# Designing a minibinder against acyl carrier protein

Acyl carrier protein posed a mixed chemical problem: its helical site set greasy side chains among aspartates and glutamates, whose charges are costly to strip of water. All structures and effects of sequence changes described here were computed, not measured.

Target: MSDDEILERIKKVITNQLGIEPDDIKLESTFFEDLDADSLDIVELILTFEEAFKIDISDEAAAEMTSVQDVFNFVKKIIEEKG

Starting binder, a 94-residue helical miniprotein: SAREAYIARIEDVIDAIQDFLDSDPDDEEEAQEQVLFVLLKAAFLLRRRPDGGAEFRRIVRSSRYLPSRAERHRAVLERLLDLLERLLEELRAQ

Predicted complex (target, then binder):
């Protein structure tokens, strides 16, 4: 799975959950401040990312995911480990 | 034991929910951080059970009709508290 495919899937999840256009979502976008996600949105996003990529995200790792970049880095790391 | 550790984690989350409900912080950013922390802990604990993940999602989604973040936070946490207390009762009876 390429970097572009990972990012496109992350953006699709965010668009579907928050209604934000894909072109308005950047790697550096923060969920709370830039994407206006509240805590319920964020937890649902995390659960949806787990399902979309078939990965487990610990509560500790999820608590440190404040931006799209954080999710991308985590997914890429897990996919490379499965390899 | 792993069972005792699991029970202790649920008790900690129940305490954290109760502390939030009792304190009702005025600062919205502080409230959001506390709610997120509790929600993540609860989700992680509940998905270890066959129906837990689905029940967690139902609770979170059930609050969407409420008009304010504060009302949604409180409703979700009260329902999670009830669910986790029932889970504890079940585990302790085994």
């Amino acid at each position: 799975m390429s970097d572009d495919e990972i990012l496109e899937r992350i953006k699709k999840v965010i668009t579907n959950q928050l209604g934000i256009e894909p072109d308005d979502i950047k790697l550096e976008s923060t969920f709370f401040e830039d994407l206006d996600a509240d805590s319920l949105d964020i937890v649902e996003l995390i659960l949806t990312f787990e399902e979309a990529f078939k990965i487990d995200i610990s509560d500790e790792a999820a608590a440190e995911m404040t931006s799209v970049q954080d999710v991308f880095n985590f997914v890429k790391k897990i996919i490379e480990e499965k390899g | 034991s792993a069972r005792e550790a699991y029970i202790a984690r649920i008790e900690d989350v129940i305490d954290a929910i109760q502390d939030f409900l009792d304190s009702d912080p005025d600062d919205e950013e502080e409230a959001q951080e506390q709610v997120l922390f509790v929600l993540l802990k609860a989700a992680f604990l509940l998905r270890r059970r066959p129906d837990g993940g689905a029940e967690f999602r139902r609770i979170v989604r059930s609050s969407r009709y409420l008009p304010s973040r504060a009302e949604r936070h409180r409703a979700v946490l009260e329902r999670l508290l009830d669910l986790l207390e029932r889970l504890l009762e079940e585990l302790r009876a085994q």

Each mutant was built on, and compared with, the incumbent, the best design up to then. Substitutions always refer to the binder.

Mutant 1 was Q32→E/L36→Q. Both sites lay in binder helix 2, where Q32 touched target F32, A37, D38 and S39, and L36 packed against target S39 and I42. The modelled interaction got weaker. Binder E32 hydrogen-bonded to target S39, but Q36 only grazed its neighbours, perhaps because an amide covers isoleucine poorly.

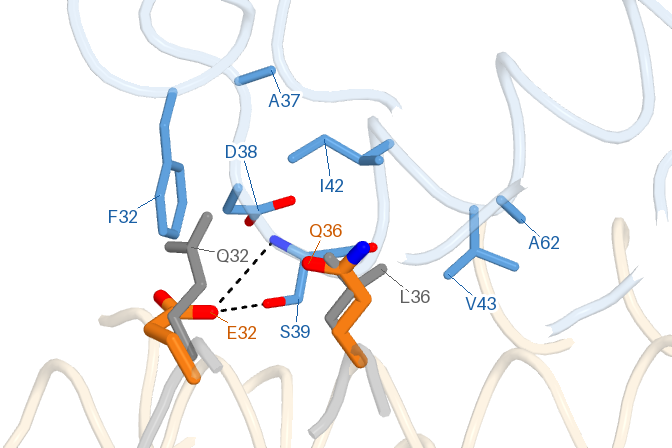
Q32→E/L36→Q near target F32, S39 and I42, with old side chains gray, new ones orange and target residues blue. Only one of the repeated predictions is pictured each time, with dashes for its possible hydrogen bonds; some don't hold up in repeat predictions, and the text doesn't count them.

Mutant 2, Q32→E/V76→A, paired the same glutamate with a change in helix 4, where V76 rested on target L40. Predicted binding hardly moved, and the incumbent stayed. Binder E32 again bonded to target S39, while A76 scarcely reached target L40. This pointed to L36→Q as the likelier liability in mutant 1.

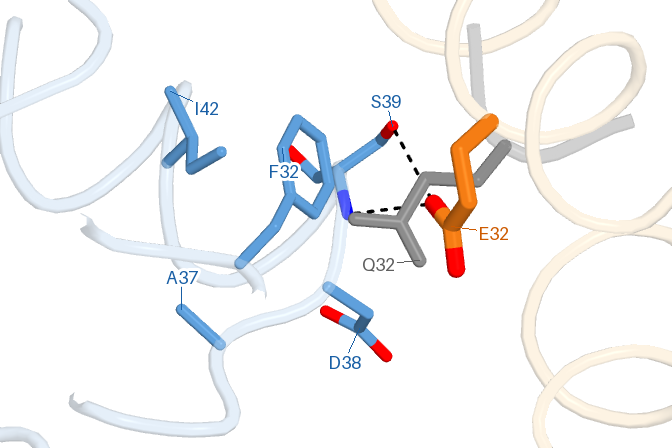
Q32→E beside target F32, D38 and S39.

Mutant 3, Q32→H/S68→T/V76→A, revisited those two contacts and altered S68, a loop residue with no lasting target partner. It was about as good a predicted binder, and was not kept. Binder H32 packed on target F32, S39 and I42 and hydrogen-bonded to that serine, apparently standing in for glutamine. Binder T68 stayed clear.

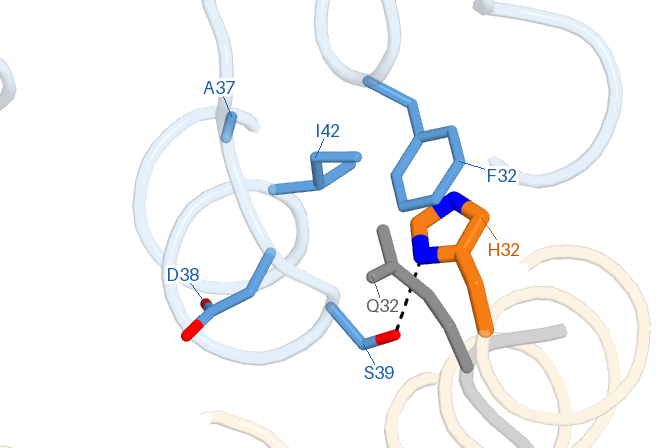
Q32→H beside target F32, S39 and I42.

Mutant 4 was E29→Y/Q32→H/V60→I. Binder E29 had no steady contact, Q32 lay against target F32 and S39, and V60, in helix 3, touched target L40. This was a better predicted binder and became the incumbent. Binder Y29 and H32 both packed on target F32, and I60 kept the leucine contact. Extra nonpolar coverage plausibly helped, though no substitution was isolated.

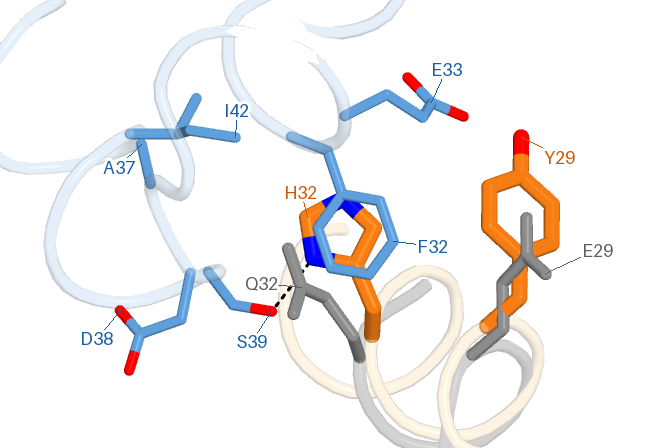
Q32→H and E29→Y near target F32, E33 and S39.

Mutant 5, H32→L/L40→M, replaced that histidine and the helix 2 leucine lying on target V43, A62 and A63. The pair was predicted to weaken binding greatly. Binder L32 stopped packing on target S39, M40 traded target A63 for I46, and F44 left target S58 and D59. Helix 2 may have seated less well.

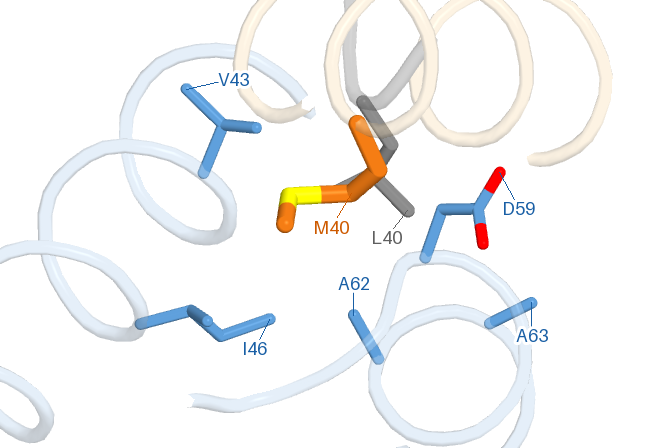
L40→M among target V43, I46, A62 and A63.

Mutant 6 was R61→P/V76→I. Binder R61 formed a salt bridge with target E44, and V76 touched target L40. The modelled interaction became much weaker. Binder I76 kept its contact, but P61 made none. Proline removed a charge and, lacking a backbone NH, probably disturbed helix 3.

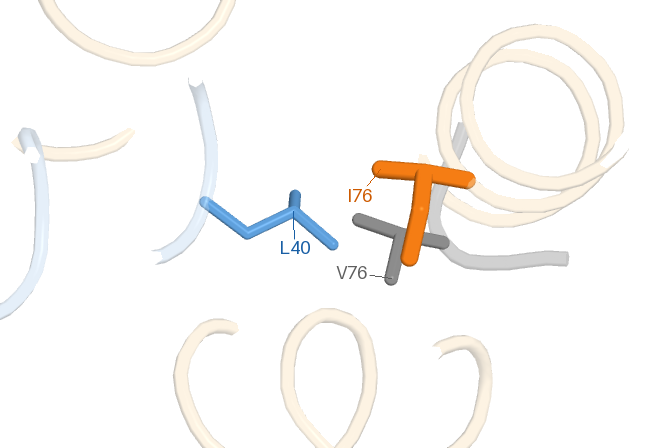
V76→I beside target L40.

Mutant 7, K41→M/I60→Y, changed a lysine paired with target D59 and the isoleucine on target L40. It was a far poorer predicted binder. Binder M41 lost the salt bridge, although R9 formed one instead. Binder Y60 hydrogen-bonded to target E44, but F56 left target L47 and R57 left target E51, suggesting that the larger ring displaced helix 3.

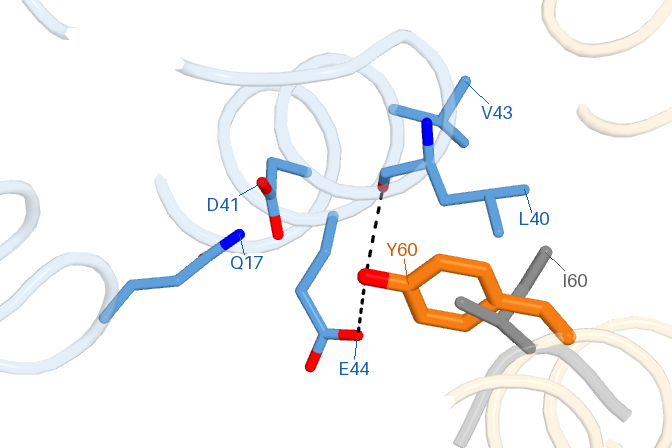
I60→Y near target L40, V43 and E44.

Mutant 8 was L36→R/F56→Y/I60→V. Binder L36 covered target S39 and I42, F56 in helix 3 covered target V43 and L47, and I60 met target L40. Predicted binding weakened sharply. Binder R36 reached the backbone of target A63, Y56 retained only target V43, and V60 kept its partner. Polar groups probably suited these greasy spots badly.

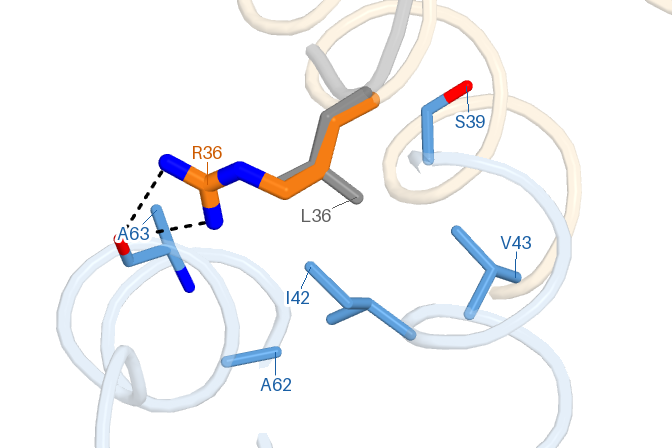
L36→R near target S39, I42 and A63.

Mutant 9, F56→W/R57→N, altered the same phenylalanine and the adjacent arginine, which packed on target L47 and formed salt bridges to target E44 and E51. The result was a much poorer predicted binder. Binder W56 touched only target V43, N57 made no stable contact, and I60 and R61 lost theirs. Both ring shape and lost charge could have mattered.

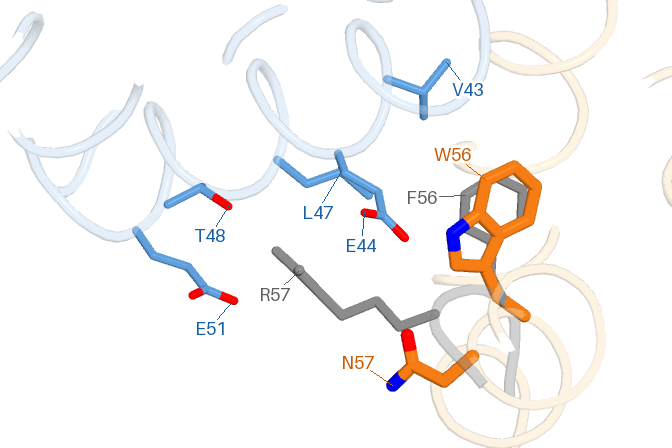
F56→W/R57→N near target V43, E44, L47 and E51.

Mutant 10 was L40→V/R57→E/R69→K. Binder L40 lay on target V43, A62 and A63, R57 paired with target E44 and E51, and R69, in helix 4, with target D36 and D38. The modelled interaction weakened. Binder V40 touched target D59 and A62, and K69 stayed paired only with target D36. Binder E57 sat near target E44, a likely source of repulsion.

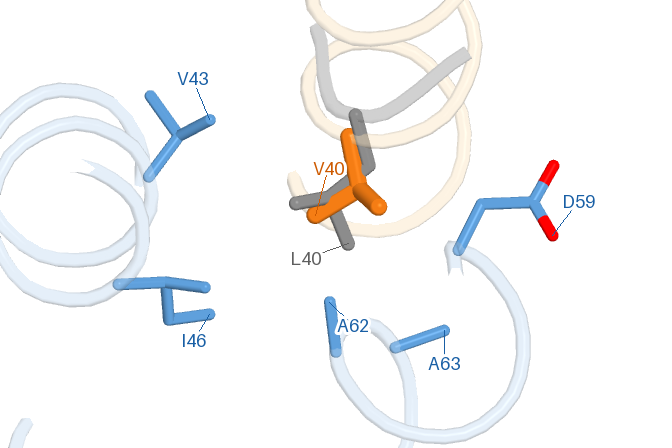
L40→V near target V43, D59, A62 and A63.

Mutant 11, R57→K/H73→F, changed that glutamate-binding arginine and a helix 4 histidine touching target L40. It was predicted to weaken binding. Binder F73 spread over target D38, S39 and L40, but K57 paired with target E51 alone. Lysine may have replaced arginine's broad guanidinium imperfectly, or the phenyl ring may have suited its polar neighbours poorly.

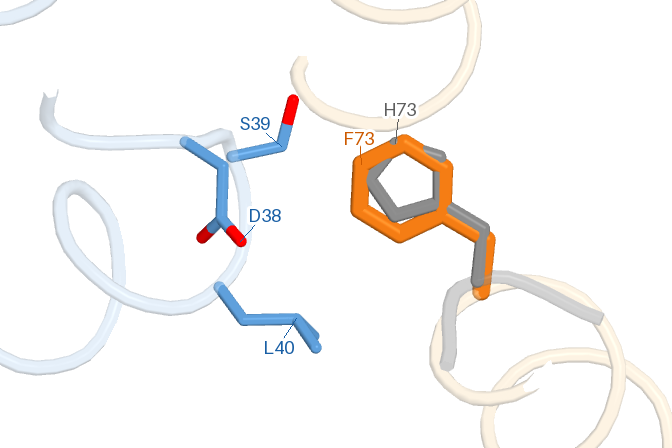
H73→F beside target D38, S39 and L40.

Mutant 12 was F56→L/R72→H. Binder F56 covered target V43 and L47, while R72, in helix 4, paired with target D38. The modelled interaction got far weaker. Binder L56 had no steady contact, and H72 lay on target L40 without a salt bridge. Hydrophobicity alone seemed insufficient at binder position 56, although the lost charge confounded this reading.

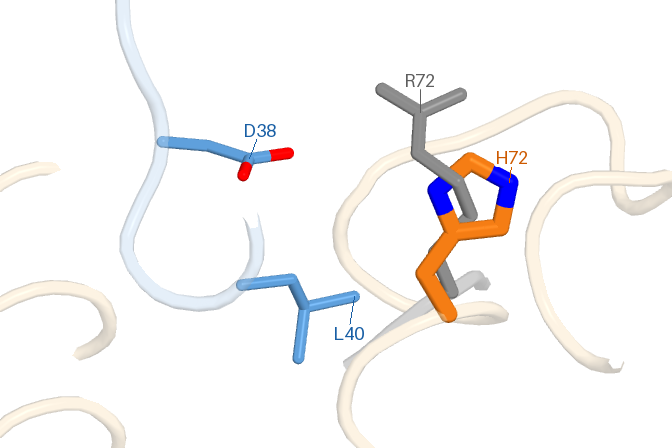
R72→H near target D38 and L40.

Mutant 13, L39→H/F44→I, changed helix 2 residues that packed on target S39, L40 and V43 and on target S58 and D59, respectively. Predicted binding fell steeply. Binder H39 kept only target L40, I44 only target D59, and F56 lost its grip. A polar ring amid the hydrophobic patch was the likelier culprit.

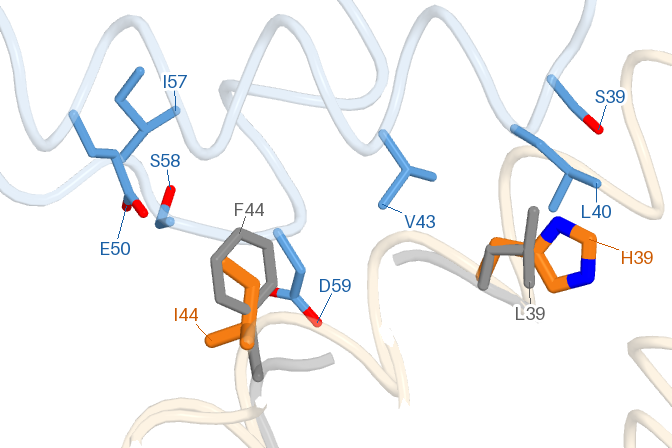
F44→I/L39→H near target L40, V43, S58 and D59.

Mutant 14 was L39→D/R64→F, replacing the same central leucine and a helix 3 arginine paired with target D41 and E44. It was a far poorer predicted binder. The complex could not be placed reliably, so no new contacts could be read. Putting a carboxylate against hydrocarbon while removing a cation from an acidic surface would be expected to cost dearly.

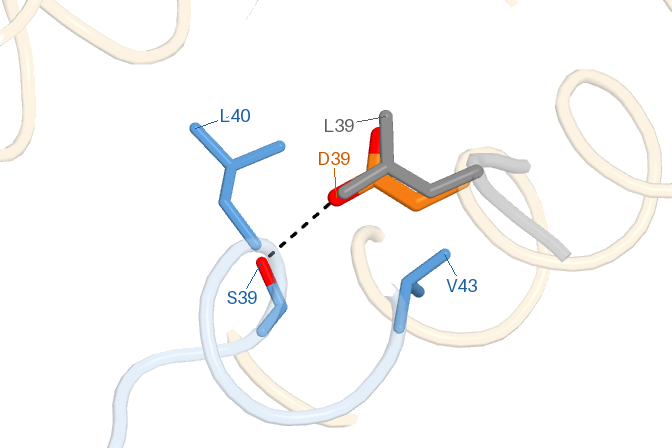
L39→D with target S39, L40 and V43.

Mutant 15, R57→K/R69→D, altered the arginines facing target E44 and E51 and target D36 and D38. The modelled interaction got weaker. Binder K57 again kept target E51 and L47, whereas D69 approached target D38, which probably repelled it. Binder R64 also lost its bridge to target D41.

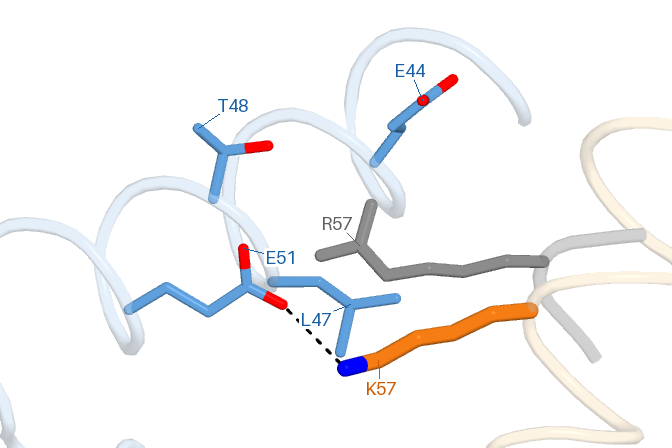
R57→K near target E44, L47 and E51.

Mutant 16 was L40→I/R47→K. Binder L40 packed on target V43, A62 and A63, and R47, also in helix 2, paired with target E50. These substitutions were predicted to strengthen binding and were carried forward. Binder I40 settled on target D59 and A62, K47 preserved the salt bridge, and H73 replaced R72 as a partner for target D38. Valine had made the same contacts in mutant 10, so these alone did not explain the gain.

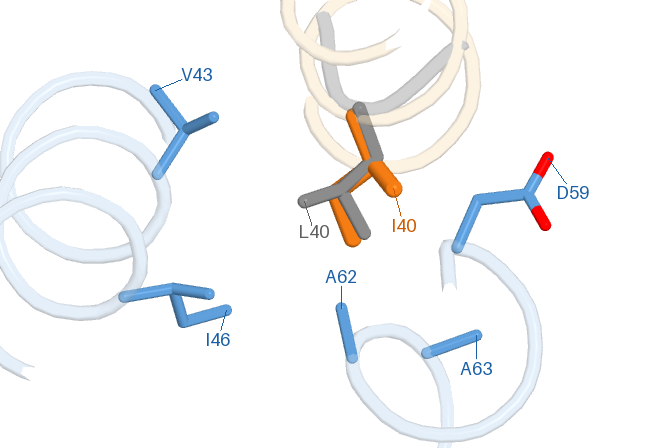
L40→I near target V43, D59, A62 and A63.

Mutant 17 was F44→G/H73→N. In the new incumbent, F44 lay across target L47, E50, I57, S58, D59 and A62, while H73 hydrogen-bonded to target D38 and S39 and touched target L40. The modelled interaction got stronger, and this mutant took over. Both new residues made only glancing contact, but binder H32 gained hydrogen bonds to target S39 and K47 paired with target D56. Removing bulk may have let the helices seat better.

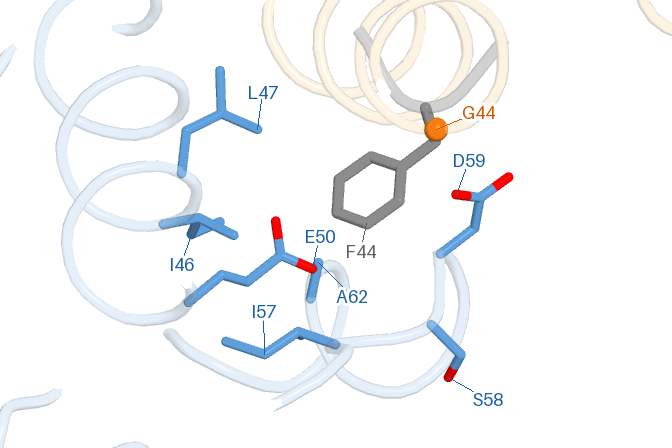
F44→G near target L47, E50, I57 and D59.

Mutant 18, H32→W/R64→N, replaced the histidine on target F32 and S39 and the arginine bridging target D41 and E44. It was predicted to weaken binding severely. Binder W32 touched more of the target, including D38 and I42, but lost histidine's side-chain hydrogen bond to target S39, and N64 had no steady partner. Added packing apparently could not repay the lost polar interactions.

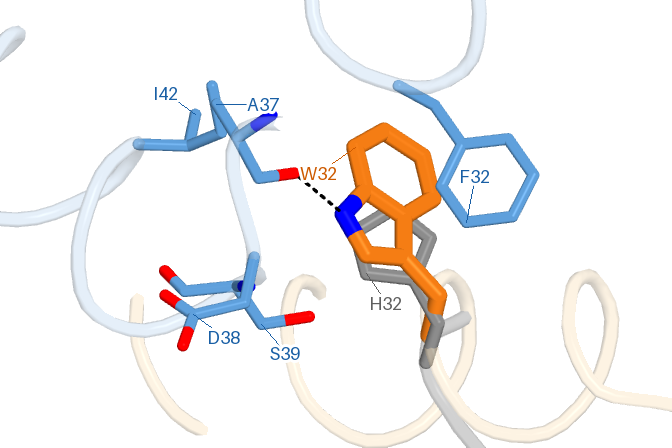
H32→W near target F32, D38, S39 and I42.

The best design was mutant 17, carrying E29→Y/Q32→H/L40→I/F44→G/R47→K/V60→I/H73→N. It was a far better predicted binder than the start, with a confidently modelled interface.

Final binder: SAREAYIARIEDVIDAIQDFLDSDPDDEYEAHEQVLFVLIKAAGLLKRRPDGGAEFRRIIRSSRYLPSRAERNRAVLERLLDLLERLLEELRAQ

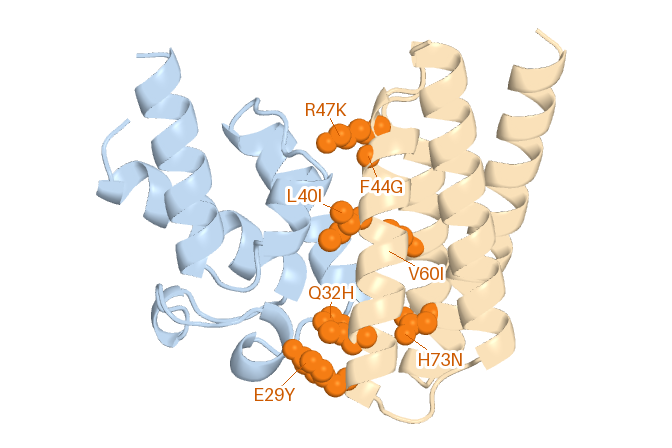
The final complex, with target pale blue, binder pale orange and side chains that differ from the start as orange spheres.

The predictions favored a nonpolar centre with a cationic rim, though the substitutions came in groups and individual roles remained inferences. At the centre, binder L36, L39, F56 and I60 covered target L40, I42, V43 and L47, with binder I40 on target A62 and A63. At one edge, binder Y29 and H32 met target F32, the histidine also bonding to target S39. Around the rim, the favored arrangement placed binder R57, R61 and R64 against target E51, E44 and D41, binder R69 against target D36, and binder K47 against target E50 and D56. Small residues sufficed at binder positions 44 and 73. The predictions argued against polar residues at binder positions 36 and 39, replacing binder F56, tyrosine at position 60, proline in helix 3, and acidic or neutral substitutes for those arginines.